Q: The target is the symmetrical bis(5'-nucleosyl)-tetraphosphatase YqeK from an unclassified Okeania.
Target sequence: MKYEELPIPKSEKLDLVQLKEKVLTWLSVHVPVSRVKHILRVEKMAQELANYYAINQEKAQLAALMHDLAKYFSPQVLLQIAKSESLEIDLVSEVSPHLLHANVSAIVAKKEFGIKDKEILAAIANHTLGEPAMNQLSCIIFLADTLEPGRGDNPELQHLRQQSPRKSLPNSLVNLRLYYKAFARD
The binder is a 66-residue miniprotein made mostly of helices.
Starting binder sequence: MSYKDFVIKLIKERPLQEAAEIFWFIFRDDLIDYEELENLSEEEAERRIRKYVELFRRIKEEQKKQ

In silico complex, binder last:
């Protein structure tokens, strides 16, 4: 909370290093080590993609470091923060409050770390639900989160995949029809 | 080369927004079976991923006609 009231200078290299250290220190008491490692892999991938697409690498780095700040907040805490910050909570989020973690992560980035850049905050808030008109930084964070080299090494995810043998059945055409209907309606 | 390195190569072949749409489509609905891809040769995994990319393009073309 020491940086809530002060803007963080984006042009100074030492200030960016200090901010990263503060974010990682905060993360170390709020998420498991495996999540910190995931976040660091997302940071590296986001910087590489941003460099390739000529998008600001420091913004990509910050958005990646902060994209999961609220990942391990309880549903009750997520709803409390969303209400206190006057976020619109749709019916899907009321039933599945974990979907709010992206929006709440943006709130934490603003309040705990003084992030005021609207592009960075939007990339954090929108990284889980894609929209056809996502801004470029949001595209970077979404792709990096999906493709970082350790994705799929999560023991919980691998465990679920092994317990769901029907997902390995050859029925791609059924899945495509579902996608076809979803895309065609909007 | 892992299949993820190949996917990153495919992303870099196209504009960023198009890449995000294609790979959001492929990854979000579990269309790709990660265990199957890990067990394939690199060549076979690349061929499978190219099929999914082409399928996305056909779906987008069908949407324009409707």
């Amino acid at each position: 909370m020491k940086y809530e009231e002060l803007p963080i200078p984006k042009s100074e290299k030492l200030d960016l290093v200090q901010l990263k250290e503060k974010v990682l220190t905060w993360l170390s008491v709020h998420v498991p080590v495996s999540r910190v490692k995931h976040i660091l892999r997302v940071e590296k991938m986001a910087q590489e993609l941003a460099n390739y697409y000529a998008i600001n690498q420091e913004k990509a780095q910050l958005a990646a470091l902060m994209h999961d700040l609220a990942k391990y907040f309880s549903p009750q805490v997520l709803l409390q923060i969303a209400k206190s910050e006057s976020l619109e909570i749709d019916l899907v989020s009321e039933v599945s409050p974990h979907l709010l973690h992206a929006n709440v992560s943006a709130i934490v980035a603003k309040k705990e770390f003084g992030i005021k850049d609207k592009e960075i905050l939007a990339a954090i808030a929108n990284h889980t639900l894609g929209e056809p008109a996502m801004n470029q930084l949001s595209c970077i964070i979404f792709l990096a989160d999906t493709l970082e080299p350790g994705r799929g090494d999560n023991p919980e995810l691998q465990h679920l995949r092994q317990q769901s043998p029907r997902k390995s059945l050859p029925n791609s055409l059924v899945n495509l029809r579902l996608y076809y209907k979803a895309f065609a309606r909007d | 080369m892992s299949y993820k390195d190949f996917v990153i190569k495919l992303i870099k072949e196209r504009p960023l927004q198009e890449a995000a749409e294609i790979f959001w489509f492929i990854f979000r609905d579990d269309l790709i079976d990660y265990e199957e891809l890990e067990n394939l040769s690199e060549e076979e995994a690349e061929r499978r991923i190219r099929k999914y990319v082409e399928l996305f393009r056909r779906i987008k073309e069908e949407q324009k006609k409707q």
How does it sit on the target?

A: The modelling gives no trustworthy answer: no placement of the starting design comes out with confidence, so none of its contacts can be named. Everything here is computed, not measured: the complexes are models, and the binding effects are predictions drawn from them. Whether any of these designs binds in reality is unknown. Each variant is compared with the parent sequence, meaning the best design so far.

Q: Begin with L16->N + Y52->M. L16 is in the binder's helix 2 and Y52 in helix 4, with no reliable contacts for either. What consequence do the substitutions have for predicted binding?

A: Binding is predicted to become weaker, so the starting design remains the parent sequence. N16 trades a greasy side chain for a polar one, and M52 gives up an aromatic ring. The variant has no dependable placement either, so contacts can't explain the result.

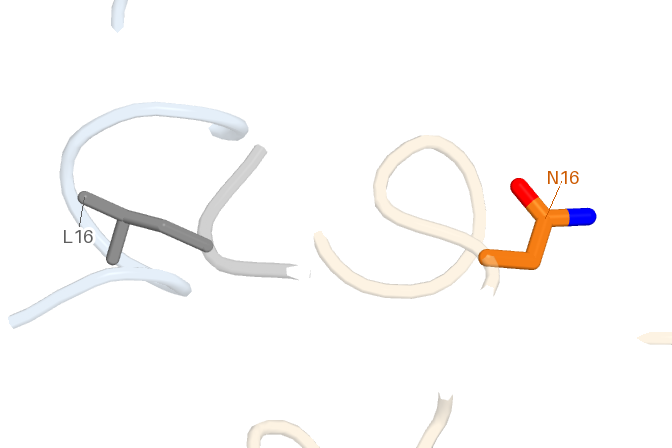
Close-up of L16->N, with the old side chain gray, the new one orange and any target residues blue; no target residue is close enough to be drawn. Dashes in these pictures mark polar contacts in a single prediction; the text follows the consensus of the predictions, so the two can differ.

Q: Is the binder predicted to do better against the target with F27->H + D30->E? F27 is in helix 2 and D30 in the loop after it, again with no known partners.

A: No, worse, according to the prediction, and the parent sequence stands. Histidine is more polar than phenylalanine, while glutamate keeps aspartate's charge on a longer side chain. With the pose still unsettled, the loss can't be assigned to either substitution.

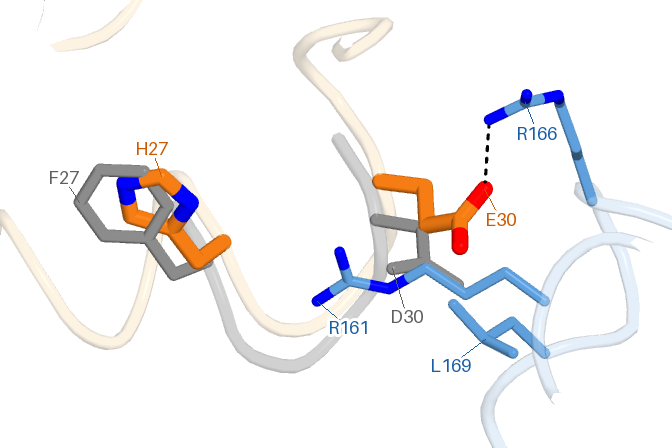
Close-up of F27->H and D30->E, with the target's R161, R166 and L169 drawn.

Q: Take one substitution alone: D29->N, in helix 2, whose contacts are equally uncertain. Is predicted binding increased, decreased or unchanged?

A: Decreased, by prediction, and the substitution is not kept. Asparagine is about the size of aspartate but has no charge. The result does belong to this one change, but without a reliable pose the reason stays open.

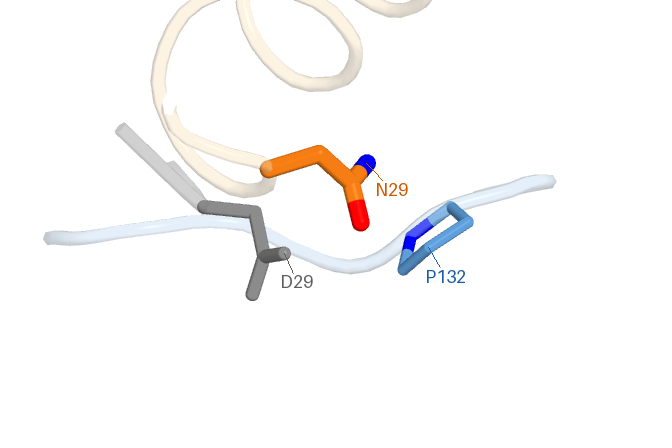
Close-up of D29->N, with the target's P132 drawn.

Q: What follows for predicted binding from L16->Y + D29->W + Q63->Y? This puts aromatic rings at two places in helix 2 and one in helix 4, none with an established contact.

A: Weaker binding is expected, and the parent sequence doesn't change. Three large aromatic side chains arrive together, so none can be singled out, and the model can't say with confidence what they meet on the target.

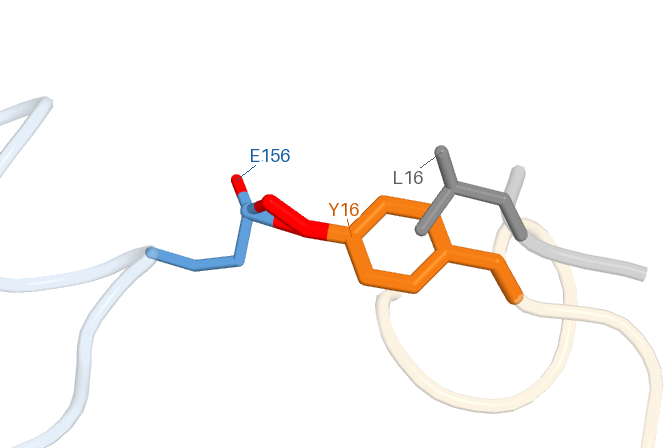
Close-up of L16->Y, with the target's E156 drawn.

Q: Does K12->W + D29->V do better in the predictions? K12 is in helix 1 and D29 in helix 2, and both replacements remove a charge.

A: No, worse, as far as the prediction goes; the parent sequence carries on. Both new side chains are more hydrophobic, but their surroundings remain unresolved, so the contacts offer no explanation.

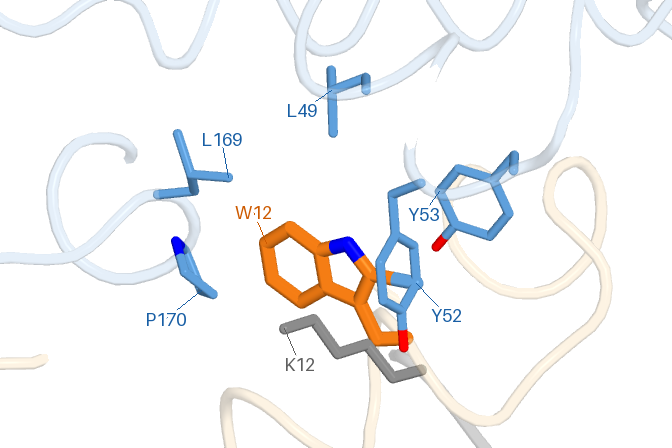
Close-up of K12->W, with the target's L49, Y52, Y53, L169 and P170 drawn.

Q: Next is D30->G + Y34->H. D30 is in the loop after helix 2 and Y34 is in helix 3, still without dependable contacts. How would you classify the predicted effect?

A: Increased, and by a large margin in the prediction. This variant becomes the parent sequence, and its contacts can now be read. The H34 side chain hydrogen-bonds to the backbone of the target's T146 and lies against L147 and P149, while G30 only brushes R161. Histidine is both polar and aromatic, which may suit that mixed patch. The two substitutions came together, so H34 can't claim all the credit.

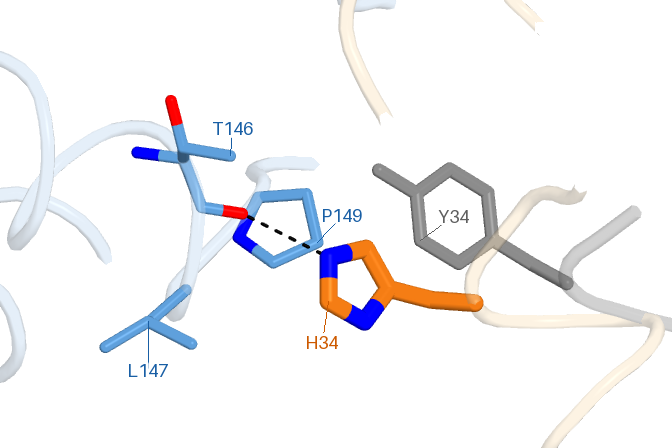
Close-up of Y34->H, with the target's T146, L147 and P149 drawn.

Q: With that parent, what consequence does Q63->L have for predicted binding? Q63 is in helix 4 and holds no lasting contact with the target.

A: Binding is predicted to become stronger, and L63 is carried forward. It settles against the target's N175 and L176. Nearby, I59 and E62 now pack on Y179, and W24 on L169, while Q17 leaves C139. A likely reason is that leucine offers this partly greasy surface more than a polar glutamine does.

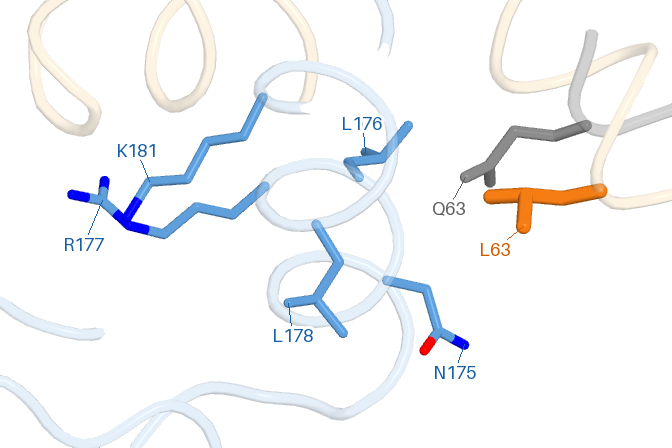
Close-up of Q63->L, with the target's N175, L176, R177, L178 and K181 drawn.

Q: Does E21->R + F56->W improve the prediction? E21, in helix 2, lightly touches the target's S172 and L173; F56, in helix 4, packs on L176.

A: No, it is predicted to be far worse, so the parent sequence is retained. R21 only grazes A133, and W56 finds no steady partner. The binder shifts, K4 loses its salt bridge with E148, and W24 comes away from L169 and L173. Those losses plausibly account for the drop, but the two substitutions can't be separated.

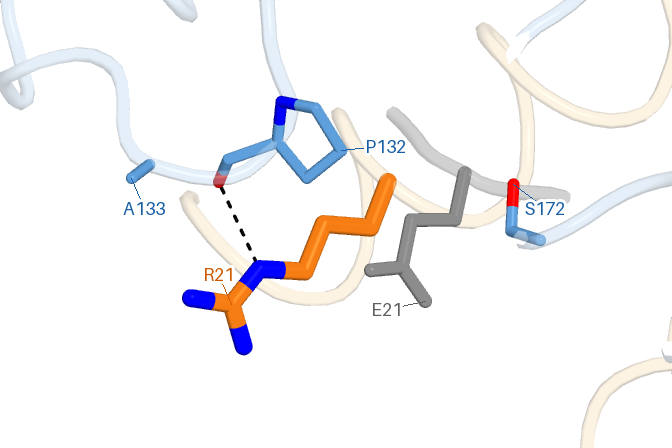
Close-up of E21->R, with the target's P132, A133 and S172 drawn.

Q: Consider R28->N + L55->E. In helix 2, the R28 side chain forms a salt bridge with the target's D145, hydrogen-bonds to T146 and to the backbone of T128, and packs on F142 and L157. L55, in helix 4, packs on Y180 and F183. Is predicted binding increased, decreased or unchanged?

A: Unchanged, or close to it, by prediction, and the parent sequence is kept. That is surprising: N28 merely touches F142, E55 has no steady contact, and the binder shifts. Q17 regains C139, but the contacts don't explain why so much can be lost at so little cost.

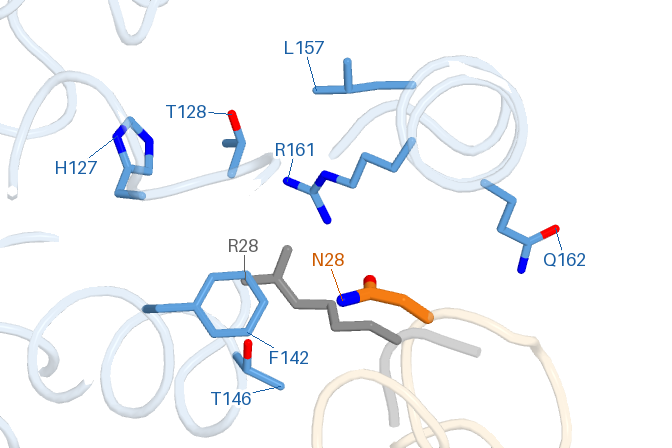
Close-up of R28->N, with the target's H127, T128, F142, T146, L157, R161 and Q162 drawn.

Q: What happens to predicted binding with A20->W + D29->Y? Both are in helix 2. A20 packs on the target's C139; D29 forms a salt bridge with R177, packs on it, and also hydrogen-bonds to it through its own backbone.

A: It is predicted to become much weaker, and neither substitution is kept. W20 makes plenty of contacts, packing on M134, C139, F142 and L143 and hydrogen-bonding to the backbone of E131 and P132. Y29 has no lasting contact. The binder moves, and I8 and I11 lose their packing on M45 and Y53. Tryptophan's bulk may force that shift, though Y29 could contribute.

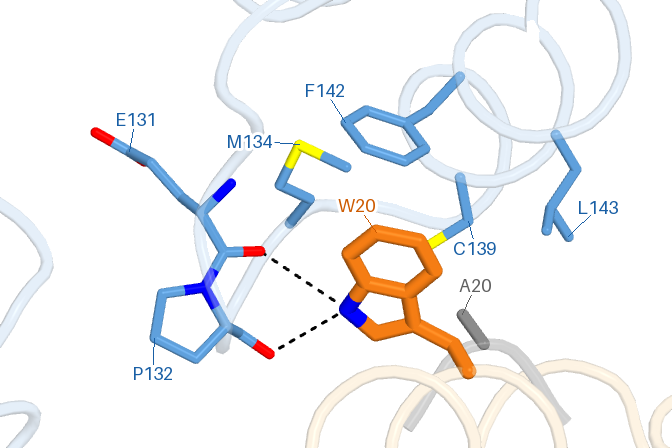
Close-up of A20->W, with the target's E131, P132, M134, C139, F142 and L143 drawn.

Q: Is the binder predicted to do better with V7->L + D33->T + E38->D? V7, in helix 1, packs on the target's L147. D33, in a loop, and E38, in helix 3, have no steady target contacts.

A: Yes, better, the prediction says, and all three substitutions enter the parent sequence. L7 still packs on L147, now joined there by I8, while F23 reaches L143 and T146. T33 and D38 gain no steady contact. Leucine's slightly larger greasy surface may help, but the three changes were never tested apart.

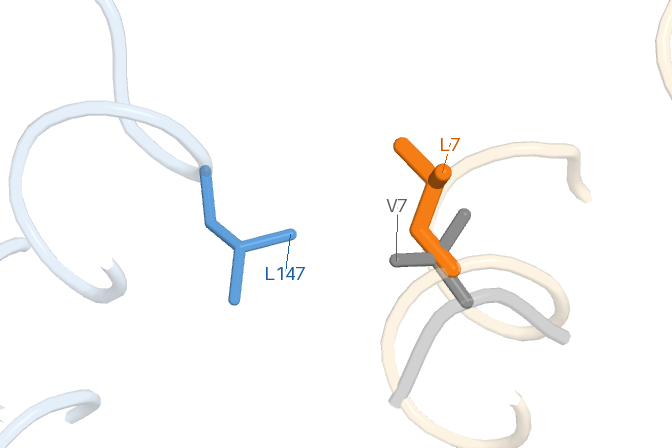
Close-up of V7->L, with the target's L147 drawn.

Q: How would you classify the predicted effect of R14->N? R14 is in the loop after helix 1, and its backbone hydrogen-bonds to the target's Y53.

A: Essentially unchanged in the prediction, so the parent sequence stays as it is. N14 keeps the same hydrogen bond. Because the backbone makes it, the side chain probably matters little here.

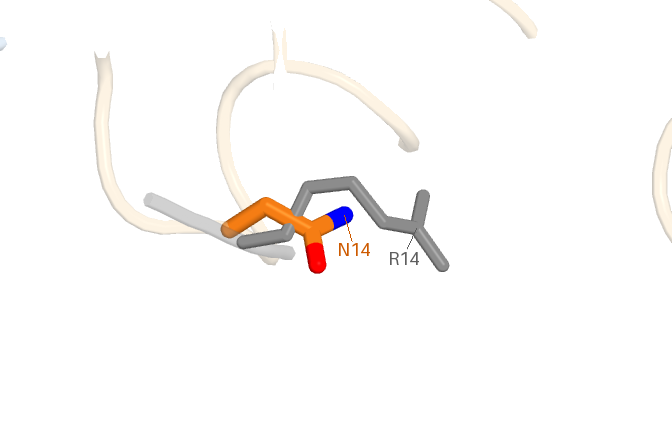
Close-up of R14->N; no target residue is close enough to be drawn.

Q: What consequence does D29->N + L55->E have for predicted binding? D29 now packs on the target's R177 and forms a salt bridge with it, and L55 packs on Y180 and F183.

A: Binding is predicted to become stronger, and both substitutions are carried forward. N29 gives up the salt bridge but hydrogen-bonds to N175, and E55 just touches L169. The binder shifts, so that W24 packs on N175 and Y179 and L31 on L169. D29->N alone looked unfavorable in the starting design, so its value seems to depend on its setting. The pair doesn't show which change helps.

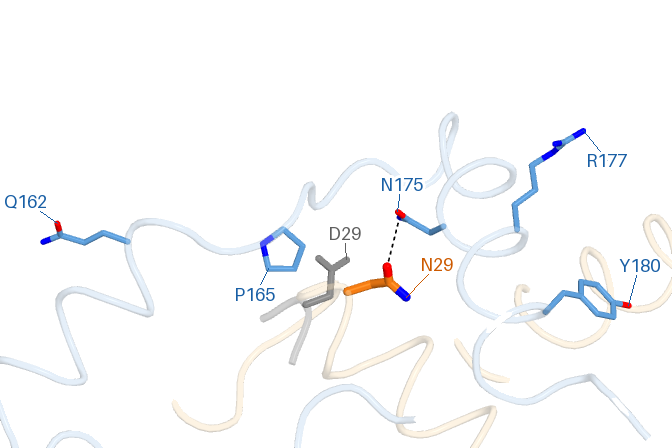
Close-up of D29->N, with the target's Q162, P165, N175, R177 and Y180 drawn.

Q: Does L16->I do better in the predictions? L16, in helix 2, packs on the target's Y53, Q136, C139 and I140.

A: No, about the same, by prediction, and leucine stays in the parent sequence. I16 keeps all four contacts and adds L143. Elsewhere, K12 gains a salt bridge with E48, while W24 and N29 lose N175. The two side chains are alike in size and greasiness, which probably explains the small effect.

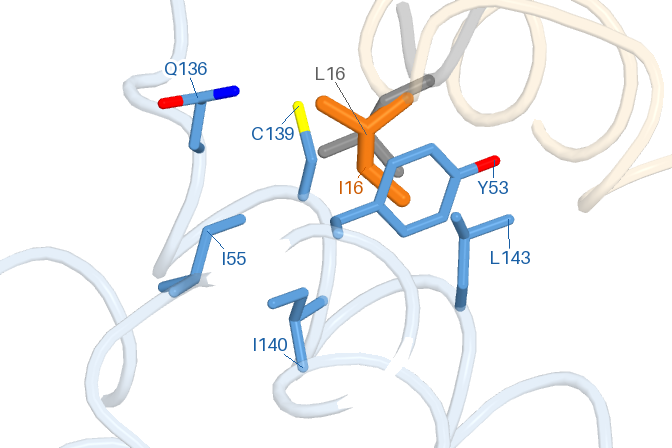
Close-up of L16->I, with the target's Y53, I55, Q136, C139, I140 and L143 drawn.

Q: Classify the predicted effect of I11->E + A20->V + N29->M. I11, in helix 1, packs on the target's Y53, L143 and L147, and its backbone hydrogen-bonds to Y53. In helix 2, A20 packs on C139 and N29 hydrogen-bonds to N175.

A: Decreased, and severely, in the prediction; the parent sequence is unaffected. The model no longer places the binder with confidence, so no new contacts can be given. A charged glutamate is a poor match for the greasy patch around I11, which may be part of the cause, but the other two changes can't be cleared.

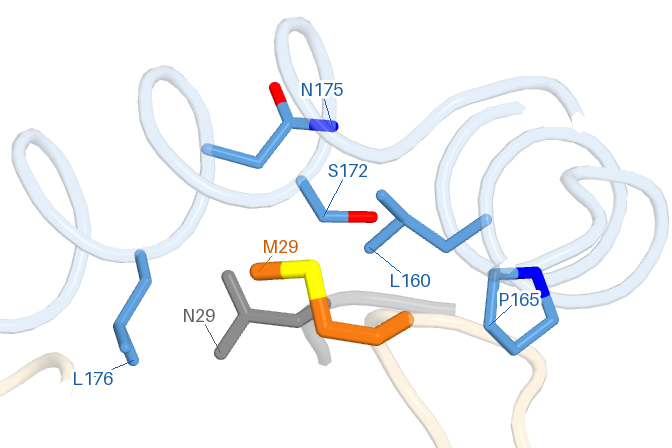
Close-up of N29->M, with the target's L160, P165, S172, N175 and L176 drawn.

Q: What does K4->L + A19->F + L31->Y do to predicted binding? K4, in helix 1, forms a salt bridge with the target's E148. A19, in helix 2, lightly touches Y53 and L143, and L31, in a loop, packs on L169.

A: Binding is predicted to become far weaker, so none of the three is adopted. L4 packs on E48 and L49 instead, F19 packs on Y53 and L143, and Y31 stays on L169. The binder shifts: I8 leaves M45 and L147, and I11 loses its backbone hydrogen bond to Y53. Leucine can't replace lysine's charge beside E148, a plausible but unisolated part of the loss.

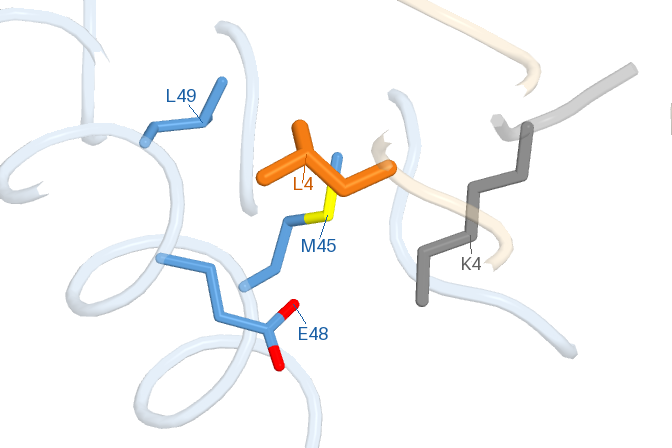
Close-up of K4->L, with the target's M45, E48 and L49 drawn.

Q: Does R28->V + K60->S help, by prediction? R28, in helix 2, has its salt bridge with the target's D145, its hydrogen bonds to T146 and the backbone of T128, and its packing on F142. K60, in helix 4, lightly touches Y180.

A: No, about the same, the prediction suggests, and the parent sequence keeps R28 and K60. V28 retains only the packing on F142, and S60 has no steady contact. D38 also loses a salt bridge with R151. As with R28->N, losing the arginine's polar contacts costs little overall, perhaps because they contribute less than they appear to.

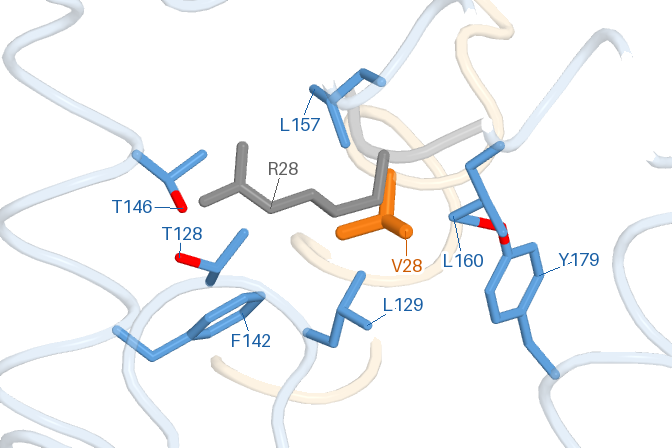
Close-up of R28->V, with the target's T128, L129, F142, T146, L157, L160 and Y179 drawn.

Q: Which design is the overall best?

A: The parent sequence that took up D29->N + L55->E. It also carries V7->L, D30->G, D33->T, Y34->H, E38->D and Q63->L, and the prediction ranks it far above the starting design, in a confidently modelled pose.
Final binder sequence: MSYKDFLIKLIKERPLQEAAEIFWFIFRNGLITHEELDNLSEEEAERRIRKYVEEFRRIKEELKKQ

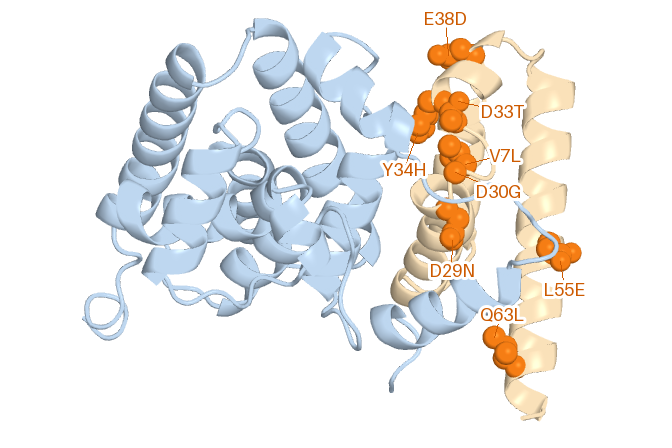
The whole final complex, with the target pale blue, the binder pale orange, and the side chains that differ from the start shown as orange spheres.

Q: So what does this target want from a binder?

A: The predictions favor a greasy helical face with a few polar contacts around it. In helix 1, L7, I8 and I11 cover the target's M45, Y53, L143 and L147, and these positions call for aliphatic side chains; a charge at 11 featured in a severe predicted loss. K4 suits E148, so a positive charge is the sensible choice there.

In helix 2, position 16 accepts leucine or isoleucine, while asparagine and tyrosine appeared only in combinations predicted to be weaker. F23 and W24 supply aromatic packing against L143, T146 and L147, and against F142, N175 and Y179. Positions 19 and 20 are best left as alanine, since larger residues there came only with large predicted losses, though always alongside other changes.

Around the edge, H34 pairs with the backbone of T146 and packs on P149, and N29 bonds to N175. Leucine at 63 is the clearest single gain, giving helix 4 a greasy contact near N175, L176 and Y180. R28 looks well placed, yet it appears replaceable, as does the side chain at 14. The predictions advise against adding bulk merely to collect contacts: W20 gained many, and its variant still fared far worse as the binder shifted.